# Reading a Nanobody's Grip on a Sigma Factor Domain

Q: What is the target?

A: It is an RNA polymerase sigma factor 70 region 4 type 2 domain-containing protein from Streptomyces, and the chain shown may be one domain of it. Sigma factors help RNA polymerase recognize promoters. The binder is a nanobody, numbered sequentially along its chain.

Target sequence: MPPRKKAMLTDHVRAAVLADVALTHEAAMDALERDKIRIYLATEQGLETYEIAERLGLSRTSVNKYARQGREALASRERSAGEQAGSGGGGADPGGPRELLAHGV

Starting template: QVQLVESGGGLVQAGGSLRLSCAASGINLDYYLMAWYRQDPGKQRALVARILNEDSTYYDDSVKGRFTISRDNAKNTVHLQMNSLKPEDTAVYYCNAMDLVTLTYYWGQGTQVTVSS

Co-folded model of the target and the binder:
């Protein structure tokens, strides 16, 4: 068997490391999706594109794109939320009492 | 803690009307996207209508022109006025709140609407 560049990894360990990388990547993608949803909702709450662009250090073109993507992502979550709630019963929604921290929204 | 309690369901003949109410506690409606979902027998829950504010509402195509979502900040309630009801509107209706910052969903327990032909 030819030596690998990092030959100390077994196939089992390689698979575990790749799974961890995938989890980290998925968390980052979810955070970006949530950001786009918030941008869309901000426009629906009456903020102008230029205000959002200035606050985030983005171009107006990028803000418009993110808002469109956020609208589409929200619609997708609305379909999935019904599916998750209906199938789970005791599902993935946060359980127990919730005291949400106030944000300046 | 967020609690949502639905009321106003019942049995009604086709063509009739019902008004659903969702009493919200532990939240300020201005910080939530409020919605009504329904679950048809044997199916998954589906969005019926949502309201961000008086100028931002959305309705599923199957209910446009017949249903109206509204909110009353003084009473901390959200309503679904359902007119021209059809047998296919028969479902359990759920109030939903989504936190505008965390995007966390909260659900009520549901209220049954049955529309007879």
């Amino acid at each position: 068997m030819p030596p690998r560049k990092k030959a100390m990894l077994t196939d089992h360990v390689r698979a575990a490391v790749l799974a961890d990388v995938a989890l980290t990547h998925e968390a980052a993608m979810d955070a970006l999706e949530r950001d786009k949803i918030r941008i869309y909702l901000a426009t629906e709450q009456g903020l102008e594109t230029y205000e959002i662009a200035e606050r985030l250090g983005l171009s107006r073109t990028s803000v418009n794109k993110y808002a469109r993507q956020g609208r589409e992502a929200l619609a997708s979550r609305e379909r999935s939320a019904g599916e998750q709630a209906g199938s789970g019963g005791g599902g993935a929604d946060p359980g127990g009492p919730r005291e949400l921290l106030a944000h300046g929204v | 803690q967020v609690q949502l309690v639905e009321s106003g369901g019942g049995l009604v003949q086709a063509g009739g009307s019902l008004r659903l109410s969702c009493a919200a506690s532990g939240i300020n409606l201005d910080y939530y996207l409020m919605a009504w979902y329904r679950q048809d027998p044997g199916k998954q829950r589906a969005l019926v209508a949502r309201i961000l504010n008086e100028d931002s509402t959305y309705y599923d195509d199957s209910v446009k022109g017949r249903f109206t979502i509204s909110r009353d900040n003084a009473k901390n309630t959200v309503h679904l006025q359902m007119n021209s009801l059809k047998p296919e509107d028969t479902a359990v209706y759920y109030c939903n709140a989504m936190d505008l910052v965390t995007l966390t969903y909260y659900w009520g327990q549901g209220t049954q609407v049955t529309v007879s032909s």

Q: Where does the binder sit?

A: On two helical stretches of the target. One runs from Arg34 to Gln45 and mixes arginines with Ile37, Leu41 and Glu44. The other runs from Leu74 to Gly86 and offers Arg77, Glu78 and small residues such as Ala81. The binder's CDR3 leucines, Leu100 and Leu103, meet the first stretch, while Arg50 in CDR2 forms a salt bridge with Glu78 on the second.

Q: How sure is any of this?

A: Structures and outcomes alike are a prediction model's reasonable guesses; nothing here was measured.

## 1. N53Y + L100F

Q: How would binding to the target shift if the binder took on N53Y + L100F?

A: It would probably weaken, and by a lot, so the template stays. In the template, Asn53 (CDR2) only grazes the target's Glu44 and Gln45, while Leu100 (CDR3) rests against Leu41. The model places neither new side chain reliably. Perhaps the larger aromatic rings fit poorly here, but the pair can't be separated.

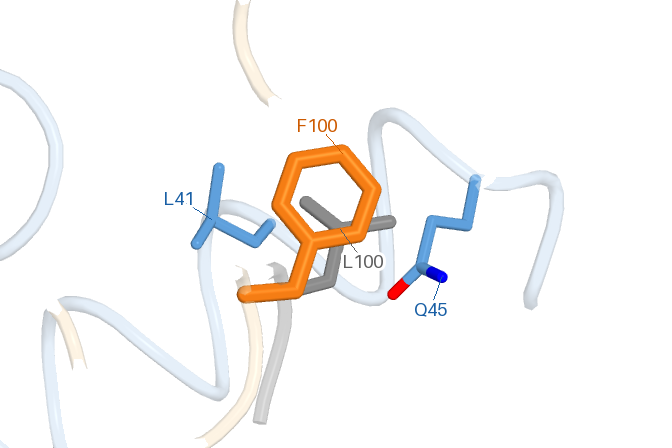
Close-up of L100F, with the old side chain gray, the new one orange, and the target's Leu41 and Gln45 blue. Only one of the repeated predictions is pictured each time, with dashes for its possible hydrogen bonds; the description keeps to bonds found in a majority of the models.

## 2. D30R + L33H

Q: Does D30R + L33H sacrifice binding strength?

A: Yes, a large share of it is predicted to be lost, and the template is unchanged. Both residues are in CDR1. Asp30 has only slight contact with the target's Gln45, but Leu33 lies against Leu74. Neither replacement gets a trustworthy position. One likely factor is that histidine is more polar than leucine, so it suits a greasy neighbor less well.

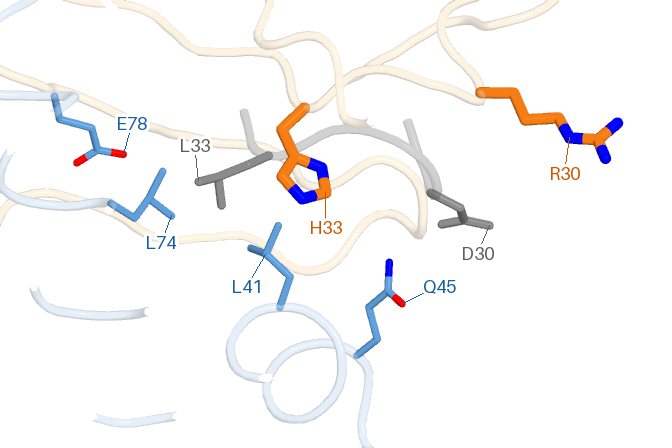
Close-up of L33H and D30R, with the target's Leu41, Gln45, Leu74 and Glu78.

## 3. S56Q + L103F

Q: If you tried S56Q + L103F in the binder, what outcome for binding would you anticipate?

A: A predicted decline, so the template holds. Ser56 (CDR2) hydrogen-bonds to the target's Glu44; Gln56 bonds to that residue's backbone and also lies against it. In CDR3, Phe103 keeps Leu103's contacts with Arg34 and Ile37 and adds Arg38 and Arg77. Yet the binder's Leu100 loses Leu41. The bulkier ring may disturb that neighboring contact.

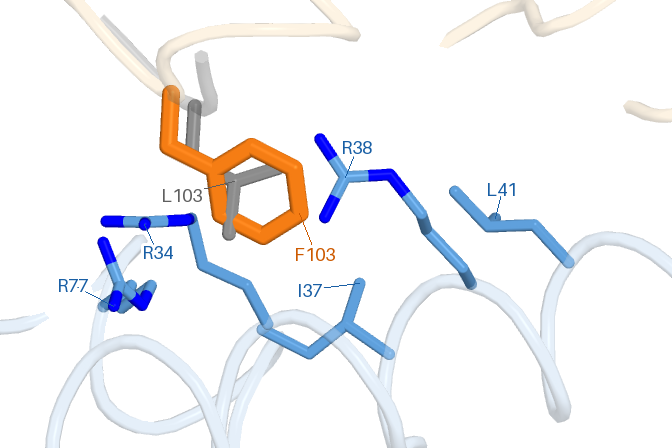
Close-up of L103F, with the target's Arg34, Ile37, Arg38, Leu41 and Arg77.

## 4. S56Y + Y106D

Q: Could S56Y + Y106D give the binder a tighter hold on the target?

A: No, a much looser hold is predicted, and the template remains. Ser56 gives up its hydrogen bond to the target's Glu44, and Tyr56 has no dependable placement. Tyr106, late in CDR3, had no lasting target contact, and Asp106 can't be placed either. Tyrosine is far larger than serine, so crowding at position 56 is a plausible cause.

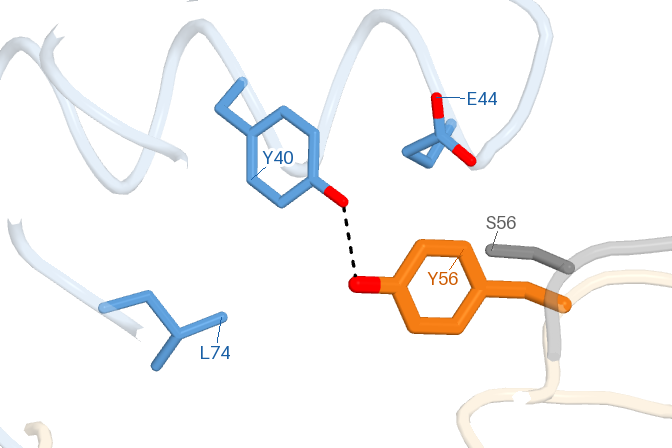
Close-up of S56Y, with the target's Tyr40, Glu44 and Leu74.

## 5. L33Y + L103K

Q: If you can, please tell me: with the L33Y + L103K variant, does the binder become less sticky toward the target?

A: Yes, less sticky, according to the model, so the template is kept. Leu33 had rested on the target's Leu74, and Leu103 on Arg34 and Ile37. Neither substitution yields a reliable placement. Lysine's positive charge probably sits badly among the target's arginines, though L33Y may share the blame.

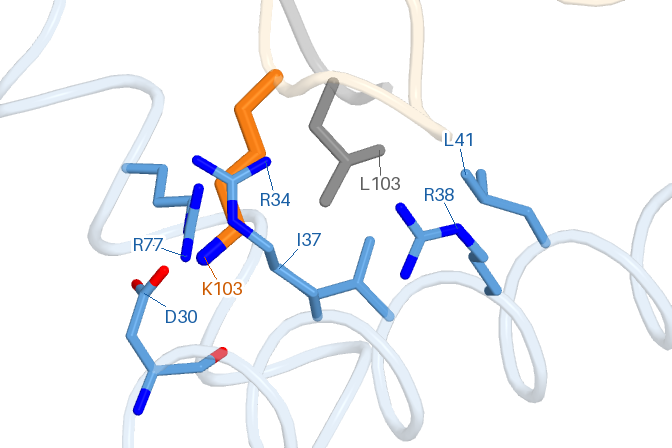
Close-up of L103K, laid onto the earlier design's pose, with the target's Asp30, Arg34, Ile37, Arg38, Leu41 and Arg77.

## 6. T104D + Y105F

Q: How would binding to the target shift if the binder took on T104D + Y105F?

A: It would probably strengthen, and this variant becomes the new template. Both positions are in CDR3. Asp104 gives up Thr104's contact with the target's Pro94 and finds no steady replacement. Phe105 reaches Arg77 and Glu78 as well as Ala81, the one residue Tyr105 touched. The pose shifts, and the binder's Leu47 loses Glu78. Phenylalanine, lacking tyrosine's hydroxyl, may bury more easily, but the pair is untested apart.

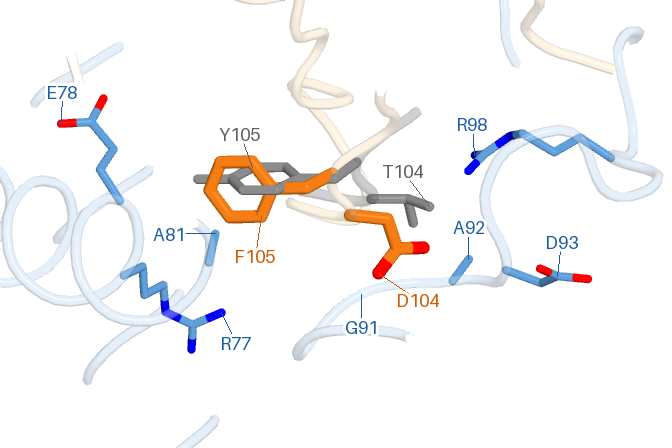
Close-up of Y105F and T104D, with the target's Arg77, Glu78, Ala81, Gly91, Ala92, Asp93 and Arg98.

## 7. R50H + D99S

Q: Does R50H + D99S sacrifice binding strength?

A: No, strength is predicted to improve, and both substitutions join the template. His50 (CDR2) trades Arg50's salt bridge with the target's Glu78 for a hydrogen bond. Ser99 (CDR3) drops Asp99's faint contact with His103. As the pose shifts, the binder's Tyr37 hydrogen-bonds to Glu78's backbone, Leu47 regains Glu78, and Leu103 reaches Arg38. The smaller histidine may leave room for these neighbors, though D99S could contribute.

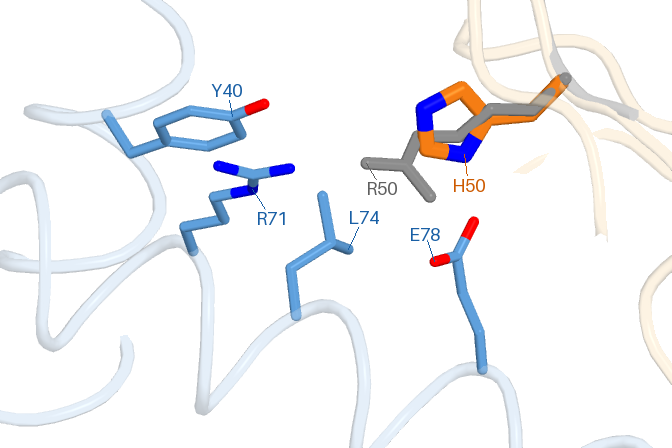
Close-up of R50H, with the target's Tyr40, Arg71, Leu74 and Glu78.

## 8. L103S + D104P

Q: If you tried L103S + D104P in the binder, what outcome for binding would you anticipate?

A: A large predicted decline; the template stands. Leu103 had covered the target's Arg34, Ile37 and Arg38, whereas Ser103 just brushes Arg38 and Arg77. Pro104 gains Gly96, where Asp104 had no steady contact. The pose shifts, Thr102's backbone loses its hydrogen bond to Arg34, and Phe105 loses Arg77 and Glu78. Serine is probably too small and polar to stand in for leucine.

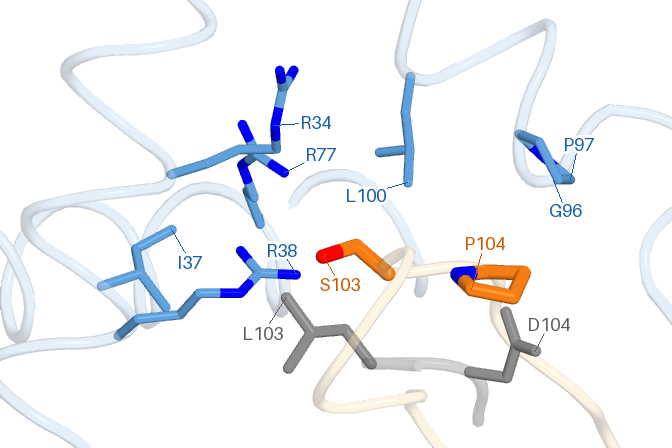
Close-up of L103S and D104P, with the target's Arg34, Ile37, Arg38, Arg77, Gly96, Pro97 and Leu100.

## 9. T102S + F105W

Q: Could T102S + F105W give the binder a tighter hold on the target?

A: No, a looser hold is predicted, so the template carries on. In CDR3, Ser102 keeps the backbone hydrogen bond to the target's Arg34 and adds a bond to Glu99. Trp105 still meets Arg77, Glu78 and Ala81. But the pose shifts and Leu103 loses Arg38. Tryptophan's extra bulk may cause that movement.

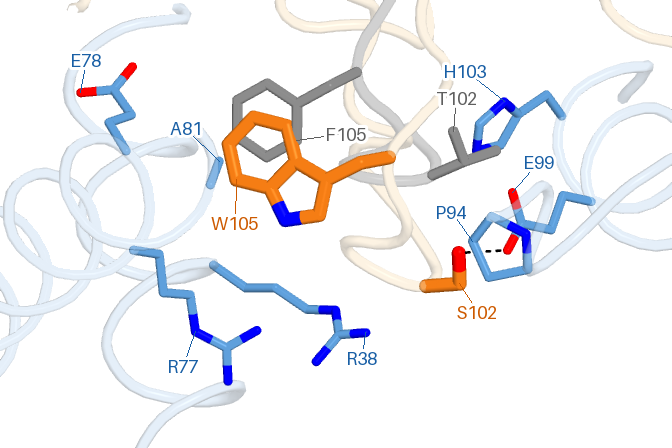
Close-up of F105W and T102S, with the target's Arg38, Arg77, Glu78, Ala81, Pro94, Glu99 and His103.

## 10. N53H + T102W

Q: If you can, please tell me: with the N53H + T102W variant, does the binder become less sticky toward the target?

A: Yes, less sticky, the model suggests, and the template is retained. His53 (CDR2) keeps the side-chain hydrogen bond that Asn53 makes to Glu44's backbone in the template. Trp102 (CDR3) keeps the backbone bond to the target's Arg34. The pose moves, however, and Leu103 loses Arg38. A large ring at position 102 may nudge its neighbor.

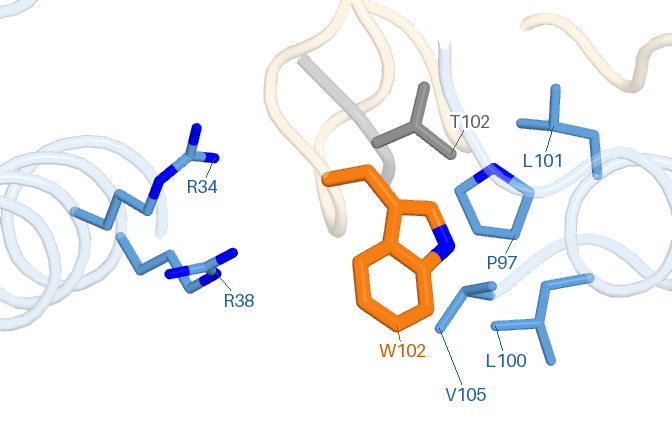
Close-up of T102W, with the target's Arg34, Arg38, Pro97, Leu100, Leu101 and Val105.

## 11. H50N + D104S

Q: How would binding to the target shift if the binder took on H50N + D104S?

A: It would likely weaken, leaving the template as it was. Asn50 (CDR2) keeps His50's hydrogen bond to the target's Glu78, and position 104 (CDR3) has no steady contact before or after. The pose shifts, and Ser56 no longer lies against Glu44. That small loss hardly seems enough to explain the result.

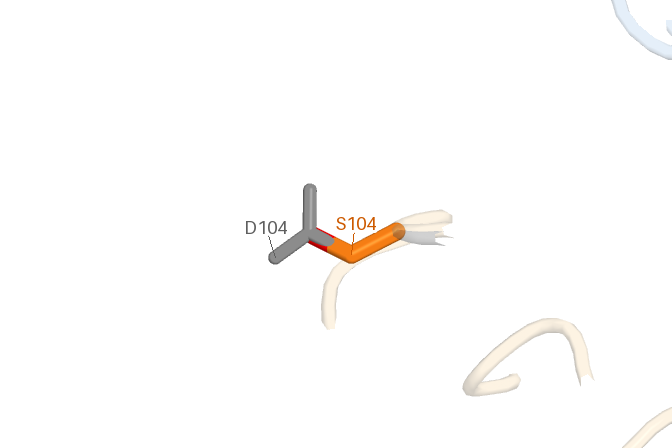
Close-up of D104S, with the old binder laid onto the new pose and no target residue close enough to be drawn.

## 12. T102L + L103N

Q: Does T102L + L103N sacrifice binding strength?

A: Yes, much of it is predicted to go, and the template stays. In CDR3, Leu102 loses the backbone hydrogen bond to the target's Arg34. Asn103 bonds to Arg77 but gives up Arg34, Ile37 and Arg38. With the shifted pose, His50 and Leu52 gain contacts, while Asn53, Val101 and Phe105 each lose one. Polar asparagine is probably a poor substitute for greasy leucine.

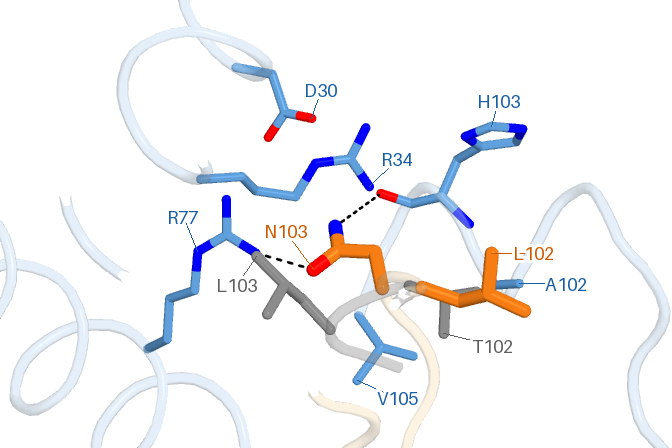
Close-up of L103N and T102L, with the old binder laid onto the new pose and the target's Asp30, Arg34, Arg77, Ala102, His103 and Val105.

## 13. V101H + F105A

Q: If you tried V101H + F105A in the binder, what outcome for binding would you anticipate?

A: A large predicted decline, with no change to the template. His101 (CDR3) preserves the backbone hydrogen bond to the target's Arg38. Ala105 keeps none of Phe105's contacts with Arg77, Glu78 and Ala81. The pose shifts and the binder's Trp107 loses Gly82. Alanine is probably too small to fill phenylalanine's place.

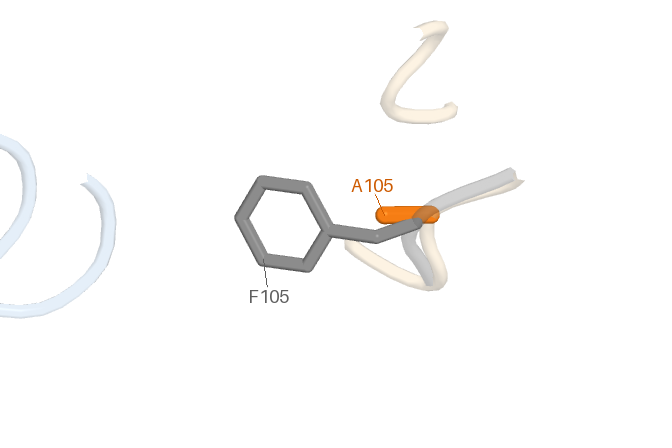
Close-up of F105A, with the old binder laid onto the new pose and no target residue close enough to be drawn.

## 14. H50R + F105H

Q: Could H50R + F105H give the binder a tighter hold on the target?

A: No, a far looser hold is predicted, so the template persists. Arg50 (CDR2) restores the salt bridge with the target's Glu78. His105 (CDR3), however, touches only Ala81, losing Arg77 and Glu78, and Leu103 loses Arg38 as the pose shifts. Histidine is smaller and more polar than phenylalanine, which may outweigh the regained charge pairing.

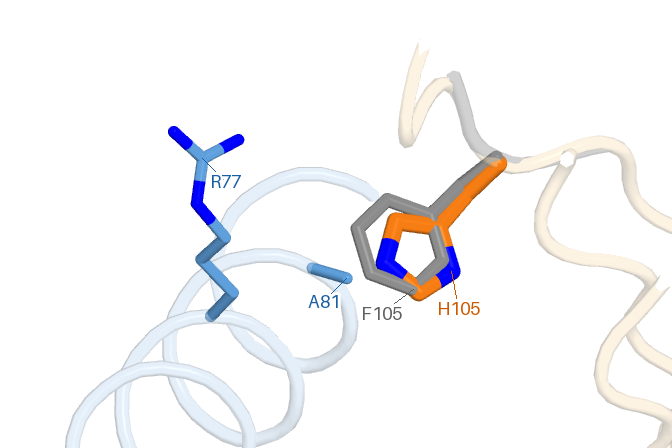
Close-up of F105H, with the old binder laid onto the new pose and the target's Arg77 and Ala81.

## 15. T102A + L103Y

Q: If you can, please tell me: with the T102A + L103Y variant, does the binder become less sticky toward the target?

A: Yes, much less sticky by prediction, and the template is kept. In CDR3, Ala102 loses the backbone bond to the target's Arg34. Tyr103 still meets Arg34 and Ile37, and hydrogen-bonds to Arg38. The pose shifts: Leu100 loses Leu41, and Asn53 and Val101 lose their hydrogen bonds, despite some new contacts elsewhere. Tyrosine's greater bulk may push the loop out of place.

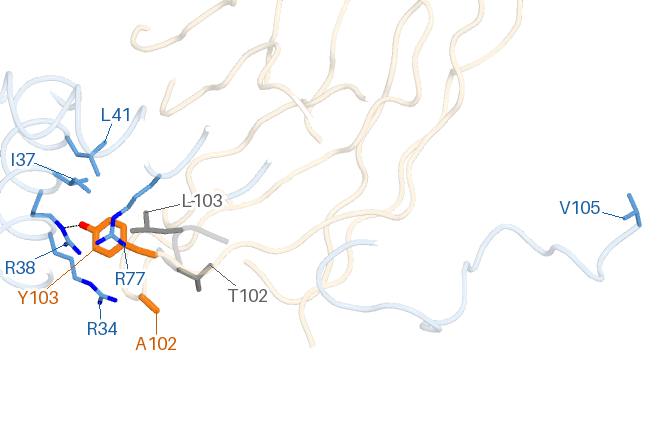
Close-up of L103Y and T102A, with the target's Arg34, Ile37, Arg38, Leu41, Arg77 and Val105.

## 16. S56N + T102V

Q: How would binding to the target shift if the binder took on S56N + T102V?

A: It would likely weaken, so the template is untouched. Asn56 (CDR2) keeps both the hydrogen bond to the target's Glu44 and the contact against it. Val102 (CDR3) keeps the backbone bond to Arg34. The pose shifts, but the contacts don't explain the decline.

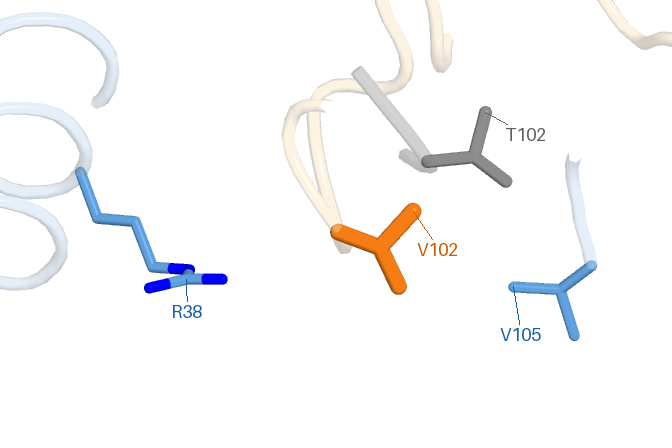
Close-up of T102V, with the target's Arg38 and Val105.

## 17. D30Y + S56A

Q: Does D30Y + S56A sacrifice binding strength?

A: Yes, some strength is predicted to be lost, and the template remains. Tyr30 (CDR1) drops Asp30's slight contact with the target's Gln45. Ala56 (CDR2) still lies against Glu44 but loses the hydrogen bond, since its side chain has no polar group. Leu103 also loses Arg38 as the pose shifts.

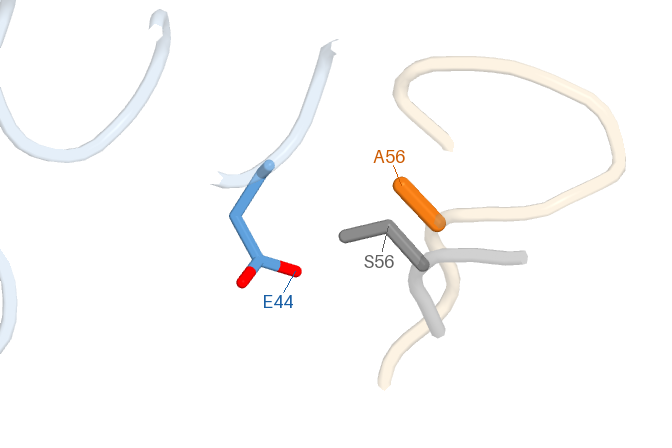
Close-up of S56A, with the target's Glu44.

## 18. L100N + T102Y

Q: If you tried L100N + T102Y in the binder, what outcome for binding would you anticipate?

A: A predicted decline; the template is unaltered. Both positions are in CDR3. Asn100 still touches the target's Leu41, and Tyr102 keeps the backbone bond to Arg34 while adding contact with Leu101. The pose shifts and the binder's Leu103 loses Arg38. Asparagine's polarity probably makes it a weaker partner for Leu41.

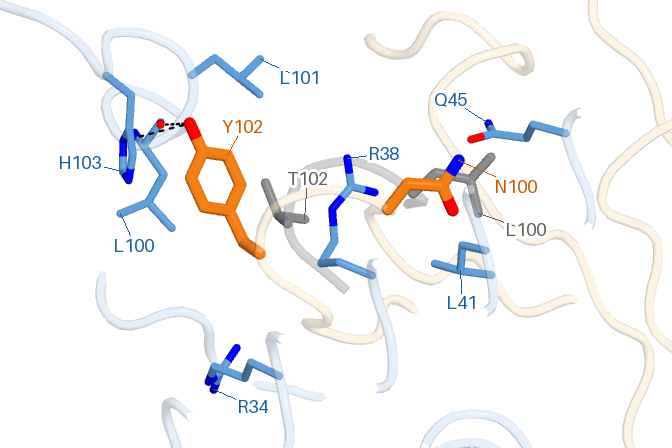
Close-up of T102Y and L100N, with the target's Arg34, Arg38, Leu41, Gln45, Leu100, Leu101 and His103.

## 19. N53Y + T102G

Q: Could N53Y + T102G give the binder a tighter hold on the target?

A: No, a much looser hold is predicted, and the template does not change. Asn53 (CDR2) had hydrogen-bonded to Glu44's backbone, and Thr102 (CDR3) had made its backbone bond to the target's Arg34. Neither replacement is placed with confidence. Tyrosine's size may again be a problem at position 53, but T102G could matter too.

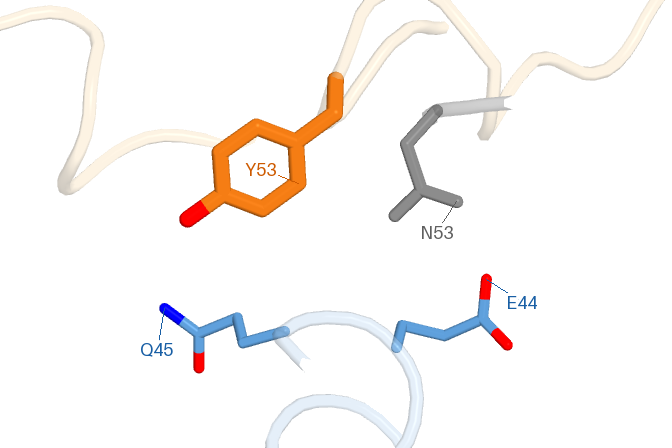
Close-up of N53Y, with the target's Glu44 and Gln45.

## The resulting design

Q: Which design is best overall?

A: The template from variant 7, carrying R50H, D99S, T104D and Y105F. It is predicted to bind far better than the start.

Final sequence: QVQLVESGGGLVQAGGSLRLSCAASGINLDYYLMAWYRQDPGKQRALVAHILNEDSTYYDDSVKGRFTISRDNAKNTVHLQMNSLKPEDTAVYYCNAMSLVTLDFYWGQGTQVTVSS

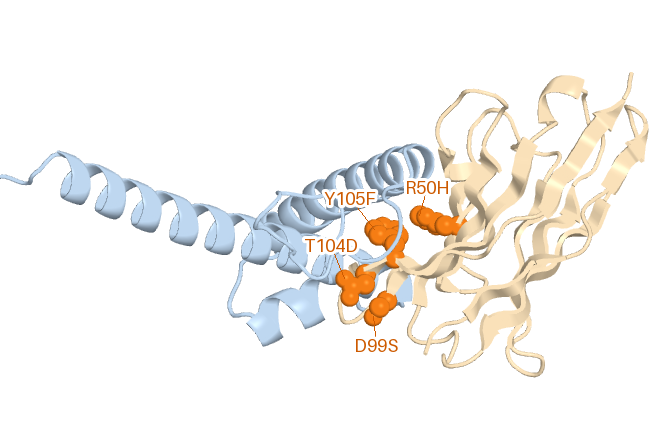
The whole final complex, with the target pale blue, the binder pale orange, and the side chains that differ from the start shown as orange spheres.

## What this target wants from a binder

Q: Which positions carry the interface, and what does each need?

A: The predictions favor leucine at 33, 100 and 103, facing the target's Leu74, Leu41 and the Arg34–Arg38 stretch respectively. At 105 they favor phenylalanine, which spans Arg77, Glu78 and Ala81; tyrosine, tryptophan, alanine and histidine all appear in weaker designs. At 50, histidine bonding to Glu78 fares best. Asn53 and Ser56 suit Glu44, and Thr102 outlasts every replacement, though its recorded bond comes from the backbone.

Q: What should be avoided?

A: The predictions disfavor tyrosine at 53 and 56, polar or charged side chains at 103, and small or more polar ones at 105. Extra contacts alone are no guarantee: larger rings at 103 gain some and still fare worse.

Q: How firm are these lessons?

A: Only moderately. Every variant pairs two substitutions, so no single one is isolated. The benefits of Asp104 and Ser99 are especially unclear, as neither has a steady target contact.